The binder, an antibody Fv, covered a largely helical surface of the bacterial transcriptional regulator LeuO, along with neighboring strand and loop residues. This surface was rich in charged and polar side chains, with a few nonpolar ones among them.

Target sequence: MTDLCKLDLNLLKAFVVLLDECNVSRSAQRLSVTQPAMSGILNRLRESFNDPLFVRVQHGMQPTDRAIELGKIARQILTDTPLSTNTPQQAGCLK

Starting design: VH: EVQLEQSGAELMKPGASVKISCKATGYTSTAYDMEWIKQRPGHSLEWIGEIDSDENEIYYNEKVKGKVTFTADASSNTAYMQLSSLTSEDSAVYYCARIYGGRYYWGQGTTLTVSS VL: DIELTQSPATLSVTPGDSVSLSCRASQSVSSLLHWYQQKSHESPRLLIKYADQLMSGIPSRFSGSGSGTDFTLSINSVETEDFGVYFCQQIKGGPSTFGGGTKLDIK

Here is the predicted structure of the unmutated complex.
Amino acid sequence: MTDLCKLDLNLLKAFVVLLDECNVSRSAQRLSVTQPAMSGILNRLRESFNDPLFVRVQHGMQPTDRAIELGKIARQILTDTPLSTNTPQQAGCLK
Amino acid sequence: EVQLEQSGAELMKPGASVKISCKATGYTSTAYDMEWIKQRPGHSLEWIGEIDSDENEIYYNEKVKGKVTFTADASSNTAYMQLSSLTSEDSAVYYCARIYGGRYYWGQGTTLTVSS
Amino acid sequence: DIELTQSPATLSVTPGDSVSLSCRASQSVSSLLHWYQQKSHESPRLLIKYADQLMSGIPSRFSGSGSGTDFTLSINSVETEDFGVYFCQQIKGGPSTFGGGTKLDIK
């Protein structure tokens, strides 16, 4: 349960980008990182949540049910966290 | 702003082949992912297939096996769908569609009429 | 292929009414279901992804619910701009498939 609340905002942003694109190459381009760096971020997210988050299917990469649910919370945390403050990770946390 | 511009309407005879284009504008990207959807009058939407740049793969609906070929030209940001051995059942509006930046963009559609 | 059955086929309402549109899948698609609006002579527009996630720019009177096999698109207080055809799409398995559509008409 500590998963999203313990991630820094950059990892949460990367997770949301992965959910938007469902594609590592496009996600890497959007975040201005290399594809290996993006794959490393995805692996860190997988380890943090103990979930594949995305699986390869006939239509490419598809989010798991847990990734979809976590995405709702991640977006809420990003919306509720003012960028102009040294904000602790408390808004929109999973229980 | 991303826009998908499709080639114009086509009137074709049975047995011919046609190539529909879909040009993406309003962004810089090396990815040329594209989905294609068919809509016959009085029928629902039908997924034809896609190009997925992540694995450099092309996926076709089994129902269109042998009918459809996808290609792309990254230098012009244009995707193509070729339909061969046309029949009246190929008469439809064909859409290209693409995810970019979390939004789902659709082309304006290309009407194909196959008439003997 | 996973079959999606939409009901009703046509729904006639007066602006201001609230409506619910049904989409049923022949097998579970989890939350991997999208809703589209198509107005006459236009391309489809994505309203809701993953069963209940409202797309940016879509009015808040639209909402989605459901998981597994039963899904609902709700419109609170229909406006004249909402008339058109609504489609559901599953992206879980096999070829992606669409429902037959529900036409939302003015009474």

Numbering is sequential along each chain; binder residues are marked heavy or light, and all others belong to the target. At the start, the heavy chain met the target around E21 to Q29 and R56 to H59, while the light chain lay mainly against Q62 to K72. All structures and effects on binding came from a predictive model's assessment of the interface, and none was measured.

## Step 1: heavy D33E

Heavy D33E was expected to reduce affinity sharply and was dropped. The aspartate had hydrogen-bonded to N23 and formed a salt bridge with R26; with glutamate, the complex could not be modelled reliably. Since the charge was unchanged, the extra length probably fit poorly.

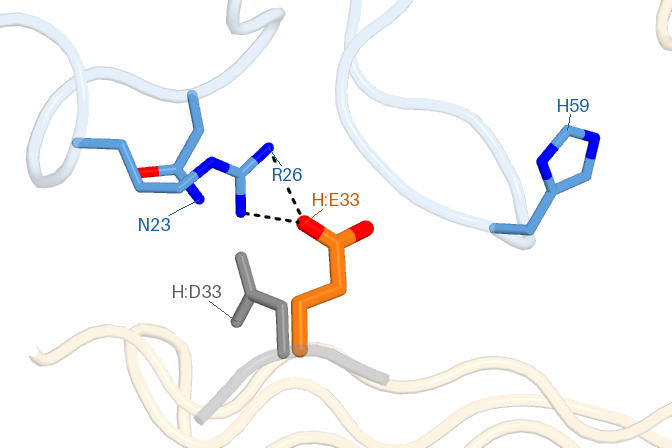
Heavy D33E beside target N23, R26 and H59, with the old side chain gray, the new one orange and target residues blue. Only one of the repeated predictions is pictured each time, with dashes for its possible hydrogen bonds; the text follows the consensus of the predictions, so the two can differ.

## Step 2: heavy I99R

Heavy I99R ranked higher and became the running best. Isoleucine had only grazed D20, E21 and R26, and arginine put a positive charge near the positive R26. Elsewhere, light S31 gained a hydrogen bond to D65 and light K49 lost its salt bridge with D20. These contacts did not readily explain the gain.

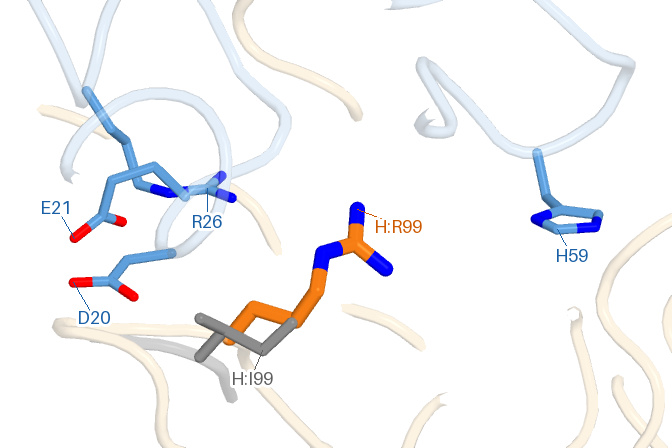
Heavy I99R with target D20, E21, R26 and H59.

## Step 3: heavy S53D

Heavy S53D was predicted to be neutral and was not kept. Serine's hydrogen bond to N23 gave way to a marginal contact, and heavy D33 and heavy D52 also lost their bonds to N23. A new hydrogen bond from the heavy Y60 backbone to Q58 may have compensated.

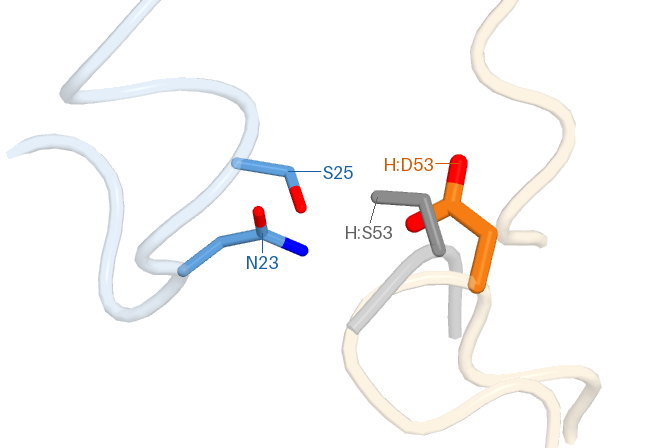
Heavy S53D near target N23 and S25.

## Step 4: light D52S

The predicted effect of light D52S was negative, so aspartate stayed. Its salt bridge with K72 became a hydrogen bond, suggesting that an uncharged hydroxyl was a poorer partner for the lysine.

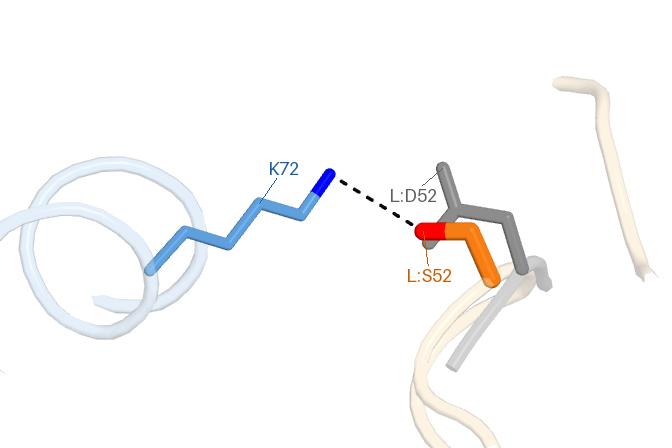
Light D52S and target K72.

## Step 5: heavy A31Y + heavy E50L + light K49Y

Heavy A31Y + heavy E50L + light K49Y ranked about level with the running best and was set aside. Heavy Y31 reached S25 as well as R26. Heavy L50 still lay against H59 but lacked glutamate's hydrogen bond to the G60 backbone, while light Y49 removed a positive charge near R75. Gains and losses may have cancelled.

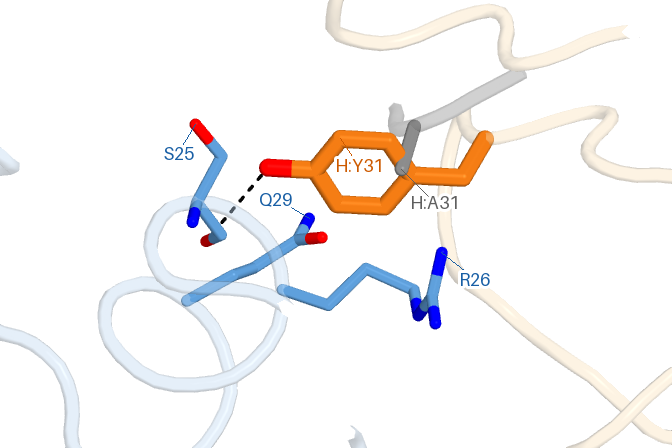
Heavy A31Y with target S25, R26 and Q29.

## Step 6: light Y50P

Light Y50P was computed to be strongly unfavorable and was discarded. Tyrosine had rested against the nonpolar P63 and I68, whereas the proline variant gave no dependable binding arrangement. Either the lost aromatic surface or proline's constraint on the backbone could have been responsible.

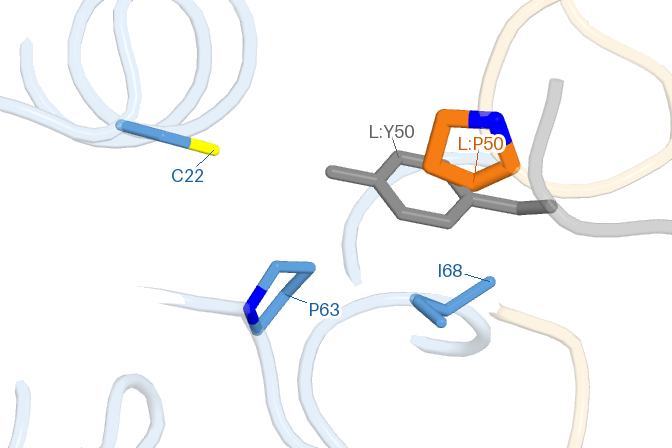
Light Y50P beside target C22, P63 and I68.

## Step 7: light S31L + I91T + G94F

Light S31L + I91T + G94F was expected to enhance affinity, and all three changes were carried forward. Light L31 traded serine's hydrogen bond to D65 for packing against D65, I68 and E69. Light T91 kept a backbone hydrogen bond to Q62 but lost isoleucine's other contacts with H59 and Q62. Light F94 covered Q58 and H59, which glycine had scarcely reached. Broader packing may have helped, though no single change could be credited.

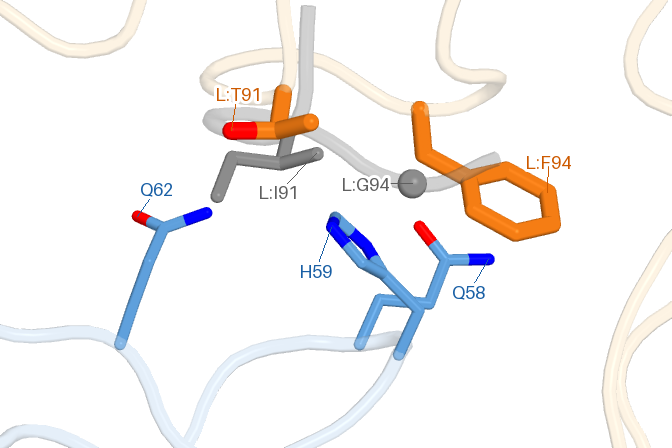
Light I91T + G94F with target Q58, H59 and Q62.

## Step 8: light F94G

The reversion light F94G was predicted to be neutral, and the running best kept phenylalanine. The ring's contacts with Q58 and H59 faded, while heavy W47 and heavy E50 closed against H59. The preceding gain therefore seemed not to require the ring.

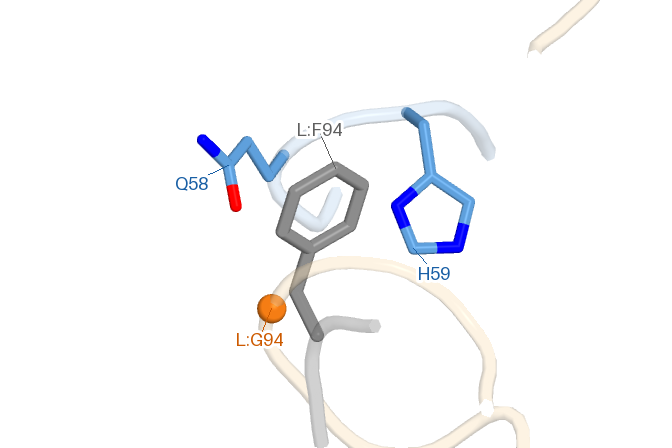
Light F94G near target Q58 and H59.

## Step 9: heavy S53V + light K92N + light G93S

Heavy S53V + light K92N + light G93S ranked lower and was dropped. These positions had little target contact before or after. The cost may have been indirect, as heavy D52 lost its salt bridge with R56, and heavy D33 and heavy D54 lost contacts with N23.

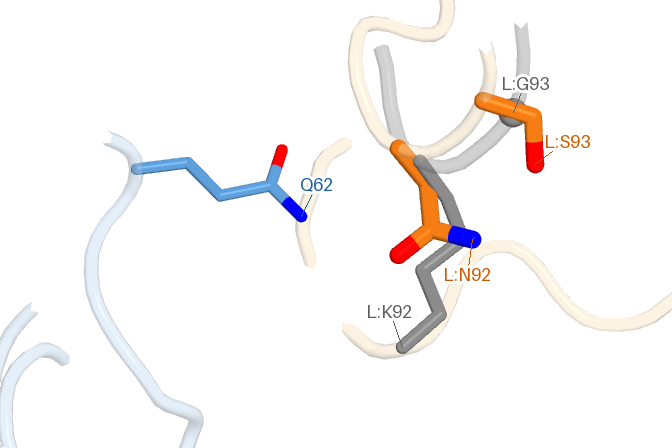
Light K92N + G93S with target Q62.

## Step 10: heavy Y104F + light L32H + light M55L

Heavy Y104F + light L32H + light M55L was predicted to be beneficial and became the running best. Light L32 had leaned on Q62; histidine also reached P63 and I68 and hydrogen-bonded to the P63 backbone. The other two positions made no consistent target contact in either form. Histidine was thus a plausible contributor, although its introduction was not tested alone.

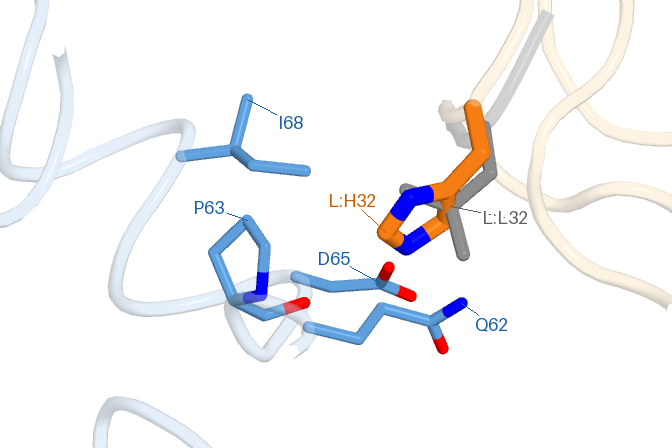
Light L32H among target Q62, P63, D65 and I68.

## Step 11: light D52Q

Light D52Q was computed to be unfavorable and was not retained. Like serine, glutamine offered K72 a hydrogen bond in place of a salt bridge, again pointing to the value of the negative charge.

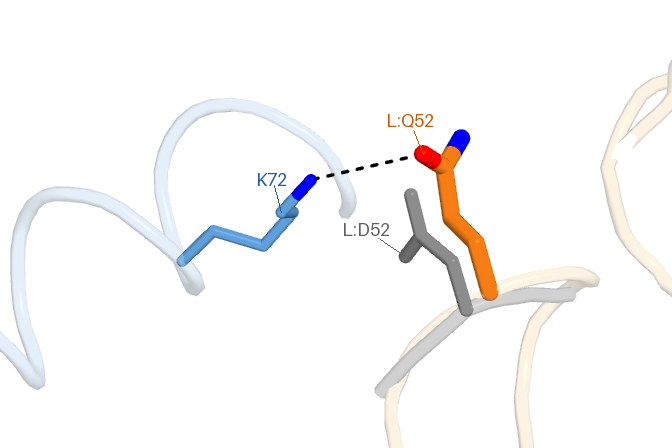
Light D52Q beside target K72.

## Step 12: light F94L

For light F94L the predicted effect was negative, and phenylalanine remained. Leucine still contacted Q58 and H59, but light H32 lost its packing against I68. Because glycine had been tolerated earlier, smaller size alone did not explain the result.

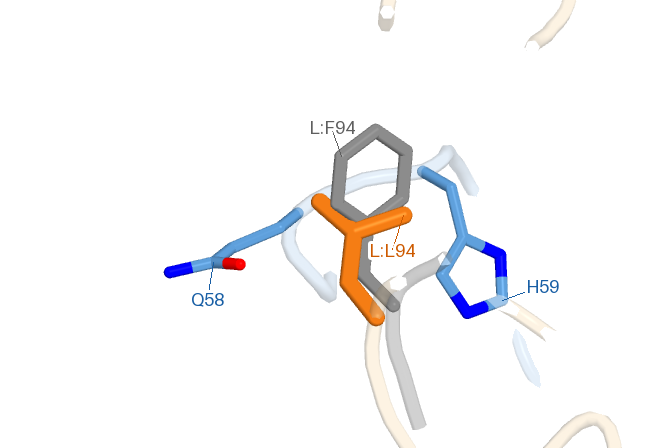
Light F94L with target Q58 and H59.

## Step 13: light D52F

Light D52F was predicted to be deleterious and was discarded. The ring lay against I68 and K72, but the salt bridge disappeared, as did the packing of light Q53 against K72. Nonpolar contact apparently could not replace the charge pair.

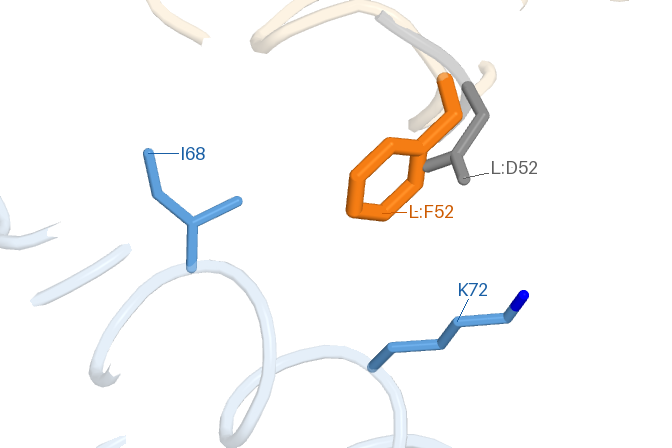
Light D52F near target I68 and K72.

## Step 14: heavy D54L

Heavy D54L was expected to leave affinity about unchanged and was not adopted. Aspartate had hydrogen-bonded to the S25 side chain and the backbone of V24 and S25. Leucine instead settled against S25, R26 and Q29, perhaps offsetting the lost polar bonds.

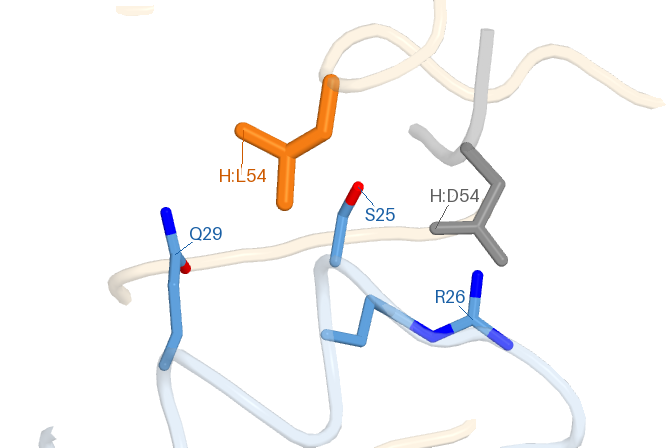
Heavy D54L with target S25, R26 and Q29, the old binder superimposed on the new pose.

## Step 15: light L31K + H32F + F94G

Light L31K + H32F + F94G ranked lower, leaving the running best intact. Light K31 gave up leucine's packing against D65 and I68 and brought a positive charge near K72. Light F32 kept histidine's packing but could not hydrogen-bond to the P63 backbone, and light G94 only brushed H59. Repulsion and the lost bond were both plausible causes, but could not be separated.

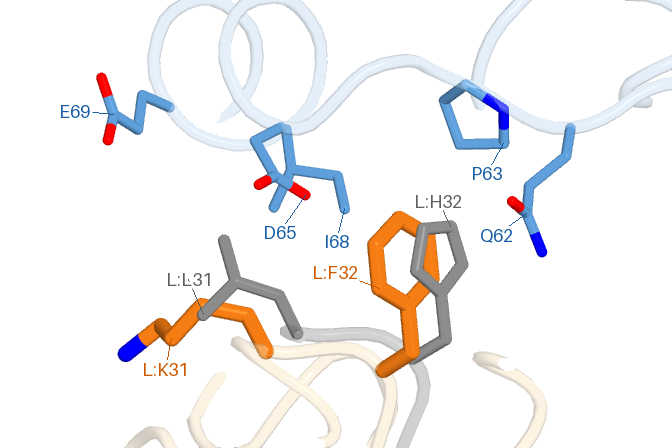
Light L31K + H32F with target Q62, P63, D65, I68 and E69.

## Step 16: light H32Y

Light H32Y was expected to reduce affinity, so histidine stayed. Tyrosine preserved the hydrogen bond to the P63 backbone but lost the packing against that residue, and light K92 lost its backbone bond to Q62. The larger ring probably fit less well.

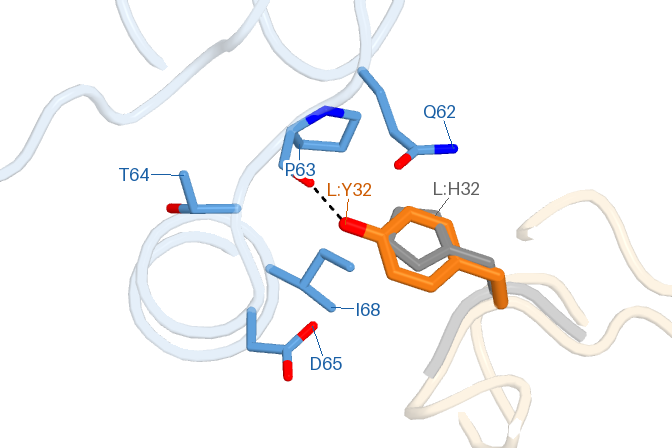
Light H32Y among target Q62, P63, T64, D65 and I68.

## Step 17: heavy G101F

Heavy G101F was computed to be unfavorable and was dropped. Phenylalanine reached R30, but glycine's backbone hydrogen bond to E21 was lost, and heavy R99 came close to the like-charged R26. The bulky side chain may have displaced the loop.

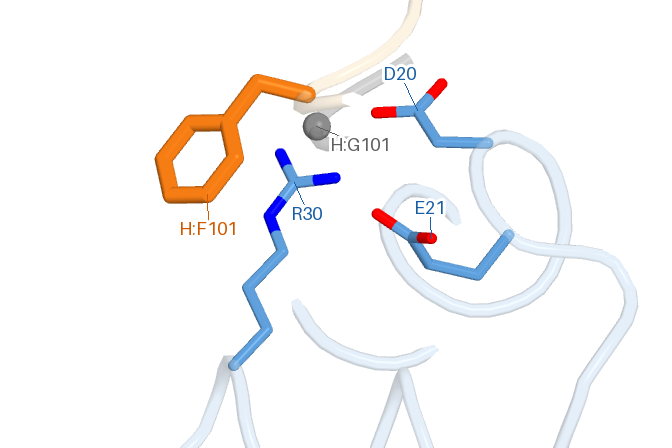
Heavy G101F near target D20, E21 and R30.

## The overall best design

The design from step 10 was the overall best. It carried heavy I99R + Y104F and light S31L + L32H + M55L + I91T + G94F, and ranked far higher than the start, with moderate confidence in its predicted interface.

Final design: VH: EVQLEQSGAELMKPGASVKISCKATGYTSTAYDMEWIKQRPGHSLEWIGEIDSDENEIYYNEKVKGKVTFTADASSNTAYMQLSSLTSEDSAVYYCARRYGGRFYWGQGTTLTVSS VL: DIELTQSPATLSVTPGDSVSLSCRASQSVSLHLHWYQQKSHESPRLLIKYADQLLSGIPSRFSGSGSGTDFTLSINSVETEDFGVYFCQQTKGFPSTFGGGTKLDIK

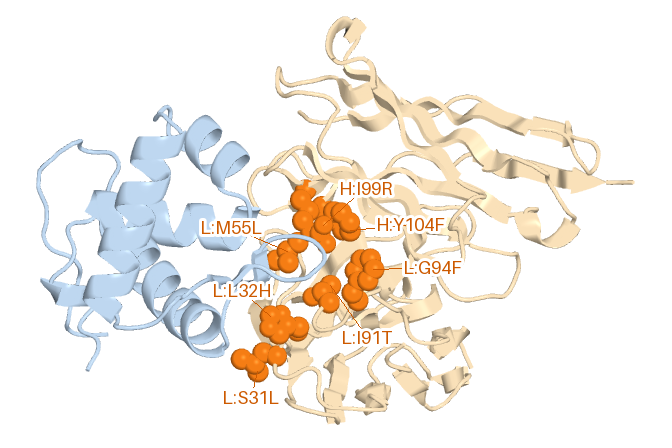
The whole final complex, with the target pale blue, the binder pale orange and side chains that differ from the start as orange spheres.

## What the predictions favored

The predictions favored a packed patch around target Q62, P63 and I68, supported by two salt bridges. One paired heavy D33 with R26, where even glutamate fared badly. The other paired light D52 with K72, where all three uncharged replacements ranked lower.

On the patch, the preferred side chains were the aromatic light Y50 and light H32, a compact ring able both to pack and to hydrogen-bond. Light L31 added nonpolar contact, though its benefit was never isolated. In the heavy chain, glycine was preferred at 101, where its backbone bonded to E21, and arginine at 99, for reasons the contacts left unclear. Heavy S53 and heavy D54 each tolerated a change despite their hydrogen bonds.

The predictions argued against proline at light 50, tyrosine at light 32, leucine at light 94 and a bulky ring at heavy 101, and less certainly against a positive charge at light 31 near target K72.